Scientist: The target is a DUF3471 domain-containing protein from Chryseobacterium. Its site combines a helical stretch with several strands and their neighboring loops.

The target's sequence is: MKNKLKPFTLLFLLASFFNLQSCDQMIDEIHKNKEEQNYVSPYRGKYTGTYTGDSTGELIINVSEKGSIEITRTSLNFSESYYTGFINASLNTTNKAPSGFMLIGNLNSKMGTWEMGSSKGNWTVKKN

The starting minibinder, 63 residues long, is: DEEENRETIIEIEQNIEAMELAYRHFIRQGPNGEQTAADFYQQMEQLMDQIYQLLIRLRQLLQ

Predicted starting complex, target first:
């Protein structure tokens, strides 16, 4: 029940959002910004490193030209990825991996903390 | 203001691209990949929820 309610809630909110005259204003603003900007993320590239603490493994962080971020962790028999973006230089913490794994920190220092439920620790990477 | 609009739109575009990358990753892994369909759908729901919140923010900025 809870999982089915969440998808219906998301669909309802999206439909409500598109049902209004304000959609034209937002679409116009997005279109205008695409035509006026040549944004390229200064963090674009590949980063590799490790996480340690309550769990240990390897990290790969890929940052696209637009600033989309793919975070992959790997341990002996396990690998998972999740996708996020930036708030300025900091990793956006809205998204997390299916396990609950999430990096907290930034790619200027290339270090921070991670959380996965009640588990926690530190991470570091280097830009290749 | 106009800088806040720009920042919000950049974030929306990042999440839309992240959805595309997540989809391509799921498809490219093949039937024996380690990511389940449930994991993929969970990540897509998270990204769509973030885009929705950013659209609400943009709408408020344009008022």

How do the two fit together?

Colleague: The structures and binding effects here all come from prediction, so they are plausible estimates rather than measurements. Binder helix 1 runs past the target's E29, I30 and Y39, hydrogen-bonds around the target's S64 to S68, and reaches the target's Y83. Helix 2 meets the target's loop from T94 to P98 and, farther along, the target helix bearing M26. Each step is compared with the reference, the best design so far.

Scientist: What happens with Q14H and A22V, both in helix 1?

Colleague: The pair is predicted to be very harmful. Binder Q14 hydrogen-bonds to the backbone of target K66 and F86, while binder A22 rests against target Y83. The variant cannot be placed reliably, so its contacts are unknown. Histidine may miss the glutamine's hydrogen bonds, or valine may crowd the tyrosine. Neither edit is kept.

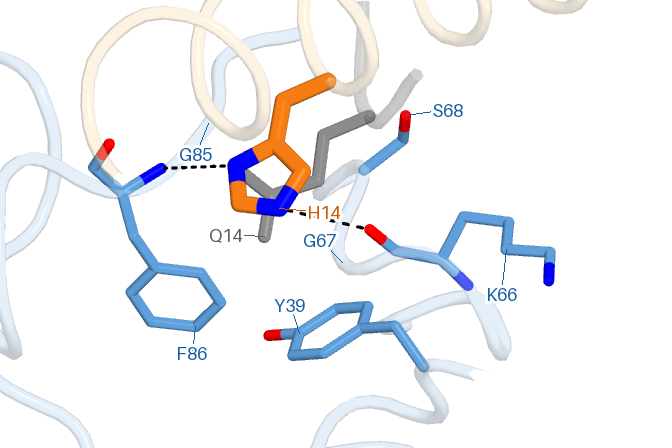
Q14H is shown with the old side chain in gray, the new one in orange, and target Y39, K66, G67, S68, G85 and F86 in blue. Dashes in these pictures mark polar contacts in a single prediction; some don't hold up in repeat predictions, and the text doesn't count them.

Scientist: And E13Q with E17L, on the same helix?

Colleague: The calculation strongly disfavors them, and both are dropped. Binder E13 only grazes target K34 and Q37, but binder E17 hydrogen-bonds to target S64 and S68. Leucine cannot bond to those hydroxyls, which is a plausible cause, though the edits come together and give no dependable pose.

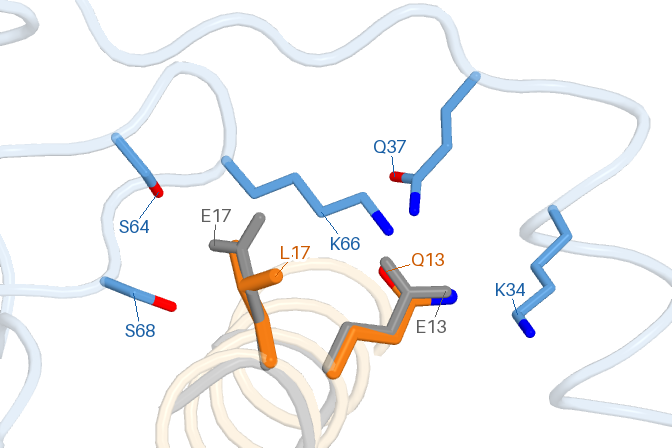
E17L and E13Q are overlaid on the earlier design's pose, near target K34, Q37, S64, K66 and S68.

Scientist: What does L47I do in helix 2?

Colleague: It is predicted to be harmless but no better, so the reference stands. Leucine brushes target Y83 and N95, and isoleucine brushes only the latter. Elsewhere, binder L55 gains packing against target F18. So light a contact seems to tolerate either hydrophobic shape.

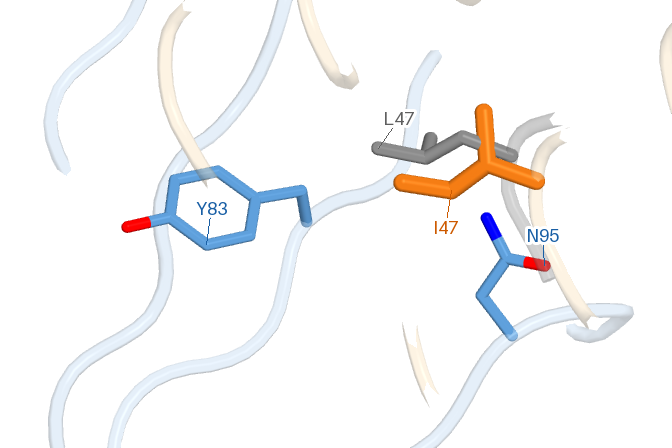
L47I is shown beside target Y83 and N95.

Scientist: Suppose a step pairs I10V in helix 1 with Q42I in helix 2.

Colleague: That is computed to be unfavorable and is not kept. Binder I10 lies against target Y39, while binder Q42 has no consistent partner. The shorter valine might weaken packing on the ring, but the variant's placement is uncertain, and Q42I could also contribute.

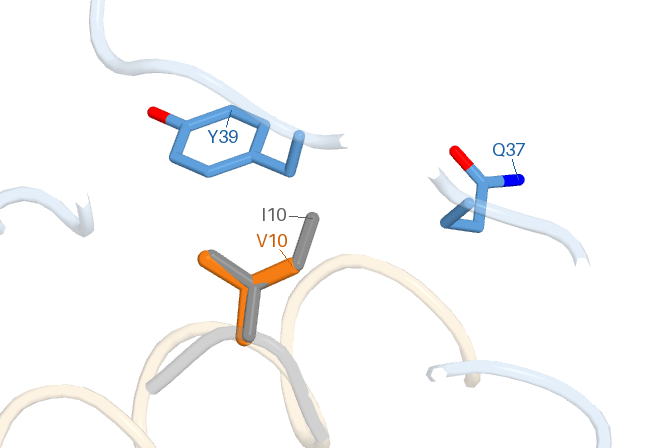
I10V is shown with target Q37 and Y39.

Scientist: How about H25K, toward the end of helix 1?

Colleague: It is predicted to improve binding, and this variant becomes the reference. Histidine packs against target Y83, whereas lysine forms a salt bridge with target E70 and a hydrogen bond to target S81. Its long, positively charged side chain appears to suit these polar groups on the strands.

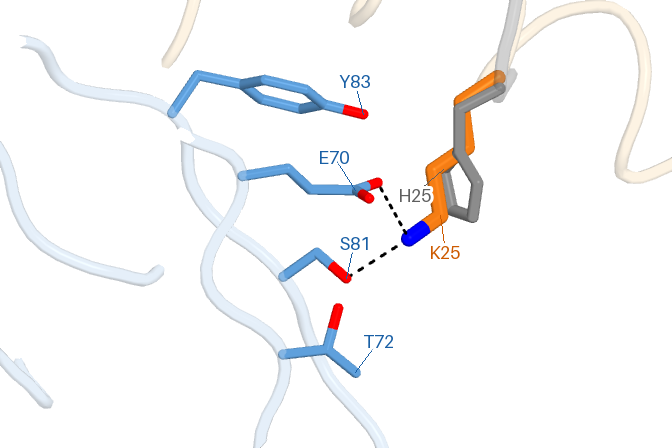
H25K is shown among target E70, T72, S81 and Y83.

Scientist: With that lysine in place, what about E17L and L62M?

Colleague: Together they are predicted to impair binding severely, and are discarded. In the reference, binder E17 bonds to target S64 and S68, and binder L62, at the end of helix 2, nestles against target Q25, M26 and E29. No trustworthy pose emerges for the variant. Both pairs containing E17L fare badly, which suggests that the glutamate matters without isolating it.

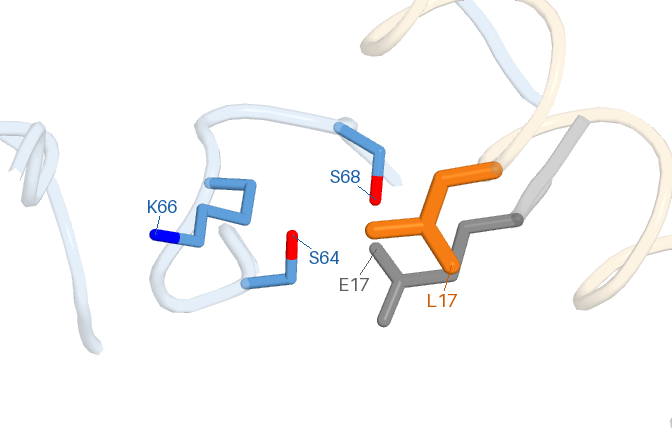
E17L is shown next to target S64, K66 and S68.

Scientist: What if E7I, in helix 1, comes with K25H, restoring the histidine?

Colleague: The calculation strongly favors this variant, making it the new reference. Position 25 gives up target E70 and S81 and returns to target Y83. Binder E11 and Q14 gain hydrogen bonds to the backbone of target N88 and F86, respectively. Binder E2 no longer sits near the like charge of target E29, though binder E45 loses a salt bridge with target K6.

This design differs from the start only by E7I, so that edit accounts for its predicted advantage over the start. Yet neither glutamate nor isoleucine at position 7 touches the target consistently. The effect is presumably indirect, perhaps through how helix 1 settles.

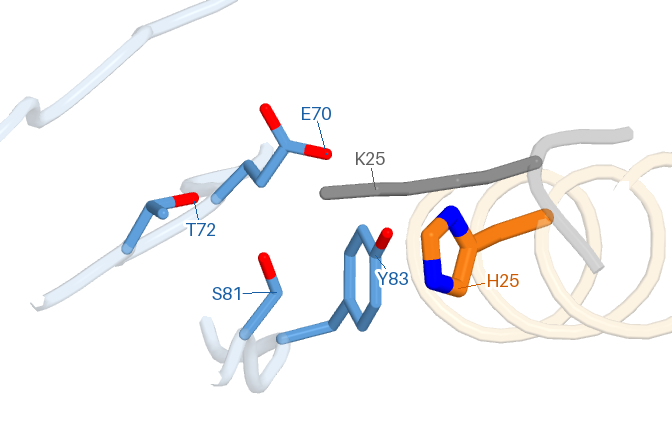
K25H is shown with target E70, T72, S81 and Y83.

Scientist: From there, how does Q14H fare alongside L47A?

Colleague: The combination is computed to be highly unfavorable, so the reference holds. Binder Q14 bonds to the backbone of target K66 and F86, and binder L47 now leans on target Y83. The variant has no reliable placement. Q14H is common to two large predicted losses, which casts suspicion on it, but alanine also removes most of the leucine's packing surface.

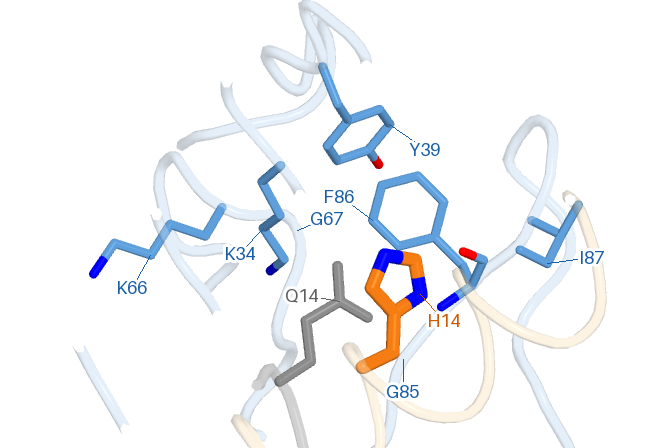
Q14H is shown with surrounding target residues, including K66, G67, G85, F86 and I87.

Scientist: What about M44E in helix 2?

Colleague: It is predicted to be neutral and is not carried forward. Neither side chain holds a steady contact with the target, which may be why the charge is tolerated. Binder A18, H25 and F26 pick up contacts with target S68, S81 and Y83, respectively, without a net benefit.

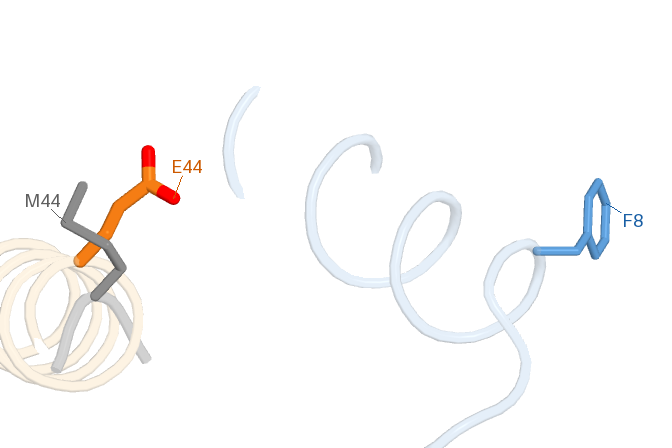
M44E is shown with target F8.

Scientist: And L54F, farther along that helix?

Colleague: That edit is strongly disfavored by the calculation, and leucine stays. Binder L54 has no persistent target contact, and the variant's pose is uncertain, so contacts do not explain the result. The bulkier ring might disturb the packing between the binder's own helices.

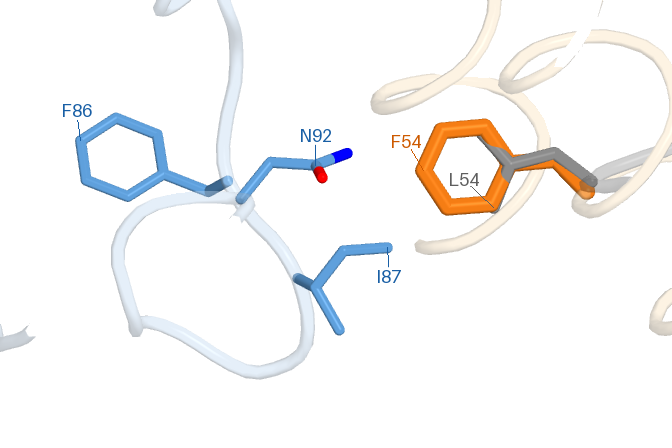
L54F is overlaid on the earlier design's pose, with target F86, I87 and N92.

Scientist: Q43N shortens a helix 2 side chain by one carbon. What follows?

Colleague: It is predicted to impair binding greatly and is rejected. Glutamine packs against target Y82, while asparagine instead meets target N95 and bonds to the backbone of target K96. Binder A18 gains contact with target Y83, but the hydrogen bonds from binder Q14 to target F86 and from binder Q50 to target T94 disappear. The shorter amide may find its partners at the expense of the wider fit.

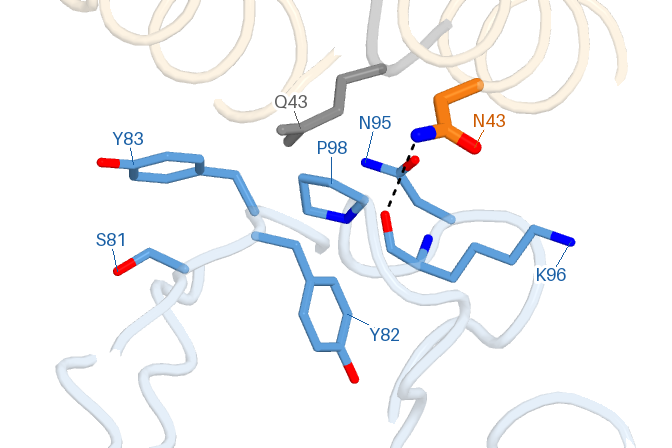
Q43N is shown among target S81, Y82, Y83, N95, K96 and P98.

Scientist: What does H25K do now that the binder carries I7?

Colleague: Here it is predicted to be harmful, so histidine remains. Lysine again exchanges packing on target Y83 for bonds to target E70 and S81. This time, binder E11 and Q14 lose their hydrogen bonds to the backbone of target N88 and F86. The same local contacts accompany opposite outcomes, so the lysine's value seems to depend on how the rest of helix 1 sits.

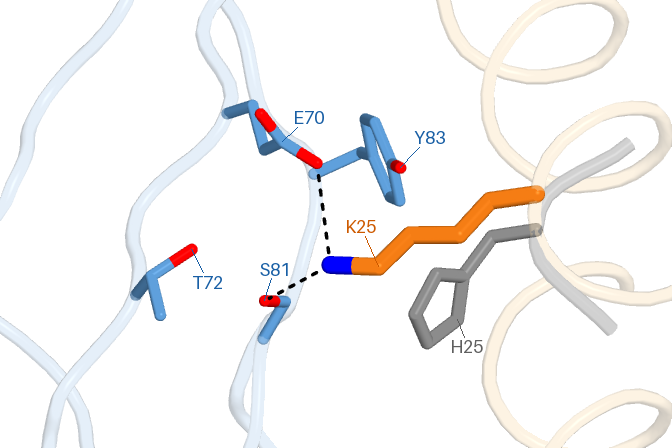
H25K is shown beside target E70, T72, S81 and Y83.

Scientist: How does Y41M, in helix 2, compare?

Colleague: It is computed to make little difference, and the reference is unchanged. Tyrosine only skims target N3 and K4, and methionine finds no regular partner. Binder R59 loses its hydrogen bond to target S22 at no evident cost. The ring appears dispensable.

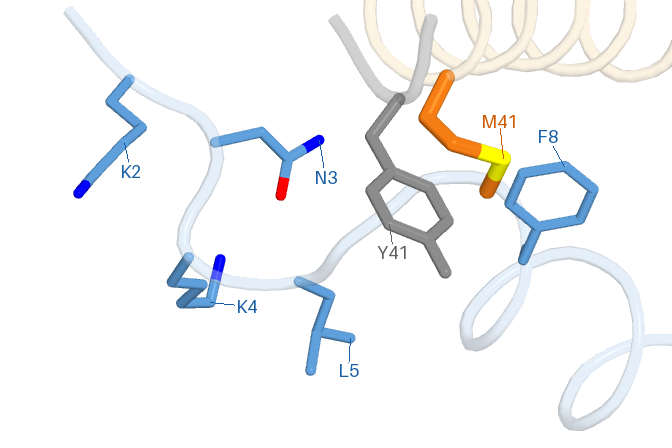
Y41M is shown with target K2, N3, K4, L5 and F8.

Scientist: What about Q50A on the same helix?

Colleague: This step is predicted to be very harmful and is set aside. Glutamine hydrogen-bonds to target T94, whereas alanine makes only glancing contact with target I87, N92 and T94. The binder shifts: its A18 meets target T84, but its Q14 loses bonds to target S68 and F86, and its L62 leaves target Q25. The long polar side chain probably helps hold both helices in position.

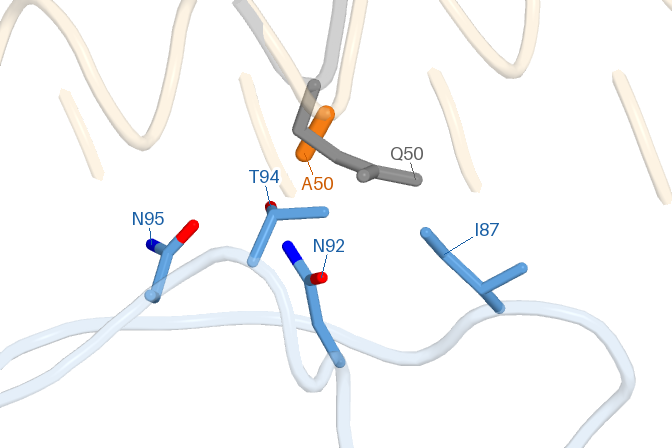
Q50A is shown near target I87, N92, T94 and N95.

Scientist: And Q46V, one turn away?

Colleague: The calculation disfavors it, so glutamine is retained. Both side chains pack against target N95, but valine lacks the amide, and the hydrogen bond to the backbone of target K96 is lost. Binder E11 and R59 also lose bonds to target N88 and S22, and binder E2 approaches the like charge of target E29. New packing of binder R6 on target Q37 apparently does not compensate.

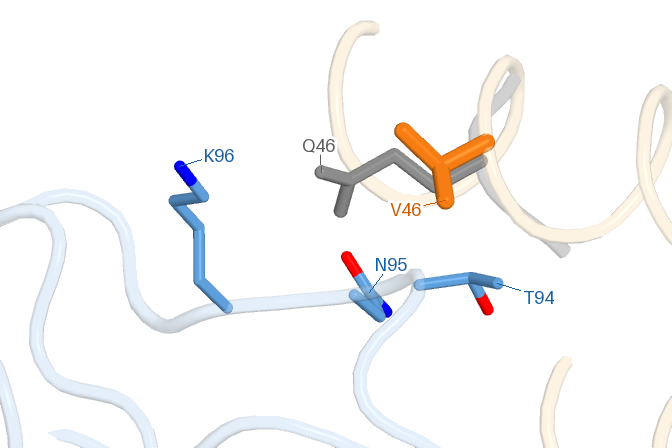
Q46V is shown with target T94, N95 and K96.

Scientist: What comes of reversing a helix 1 charge with E11K?

Colleague: It is predicted to be helpful and joins the reference. Lysine keeps the packing against target I87 but gives up the glutamate's hydrogen bond to the backbone of target N88. Meanwhile, binder E2 gains a salt bridge with target K32, binder I10 reaches target I87, and binder E13 bonds to target Q37. The lysine forms no salt bridge with the target itself, so the benefit may come from these adjustments along the helix.

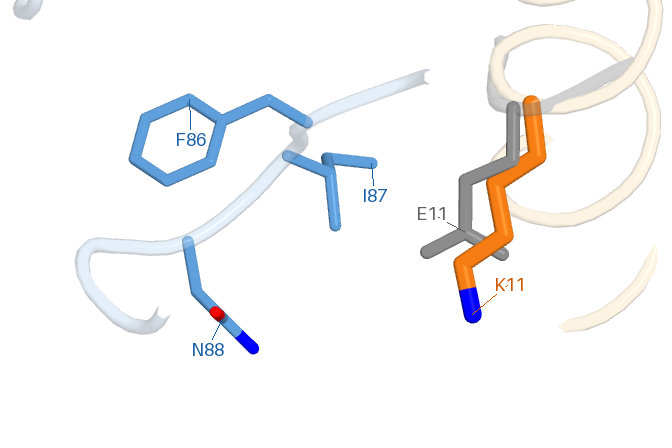
E11K is shown beside target F86, I87 and N88.

Scientist: Which design is best overall?

Colleague: The one carrying E7I and E11K, which is predicted to bind far better than the start and has a confidently modelled interface.

Its sequence is: DEEENRITIIKIEQNIEAMELAYRHFIRQGPNGEQTAADFYQQMEQLMDQIYQLLIRLRQLLQ

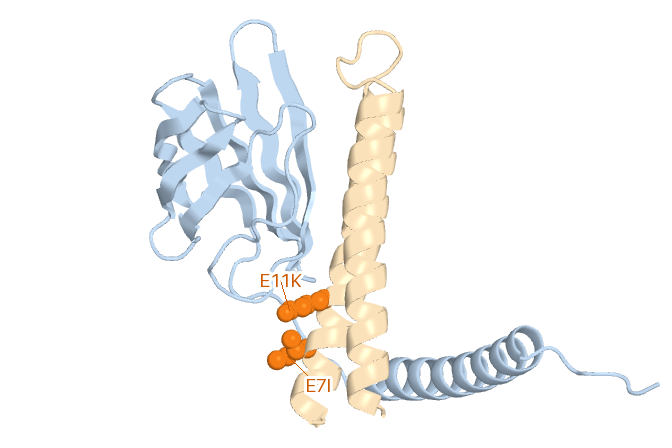
The whole final complex is shown with the target in pale blue, the binder in pale orange, and the side chains changed by E7I and E11K as orange spheres.

Scientist: So what does this target want from a binder?

Colleague: The predictions favor long polar side chains facing its strands and loops. The clearest cases are the binder's glutamines: Q43 against target Y82, P98 and K96, Q46 at target N95 and K96, and Q50 at target T94. Binder Q14, bonding to the target's backbone, and binder E17, bonding to its serines, also look important, although that evidence comes from paired edits.

Hydrophobic side chains complete the modelled interface. Binder I9, L55, L58 and L62 cover the target helix around M26 and I30, binder I10 meets target Y39 and I87, and binder L21, A22 and L47 gather at target Y83.

On the binder, the calculation prefers isoleucine at 7, lysine at 11 and, once I7 is present, histidine over lysine at 25. It tolerates the edits Y41M, M44E and L47I. It argues against shortening the glutamines at 43, 46 and 50, against the combinations containing Q14H or E17L, and against phenylalanine at 54, even though the leucine there makes no steady contact with the target.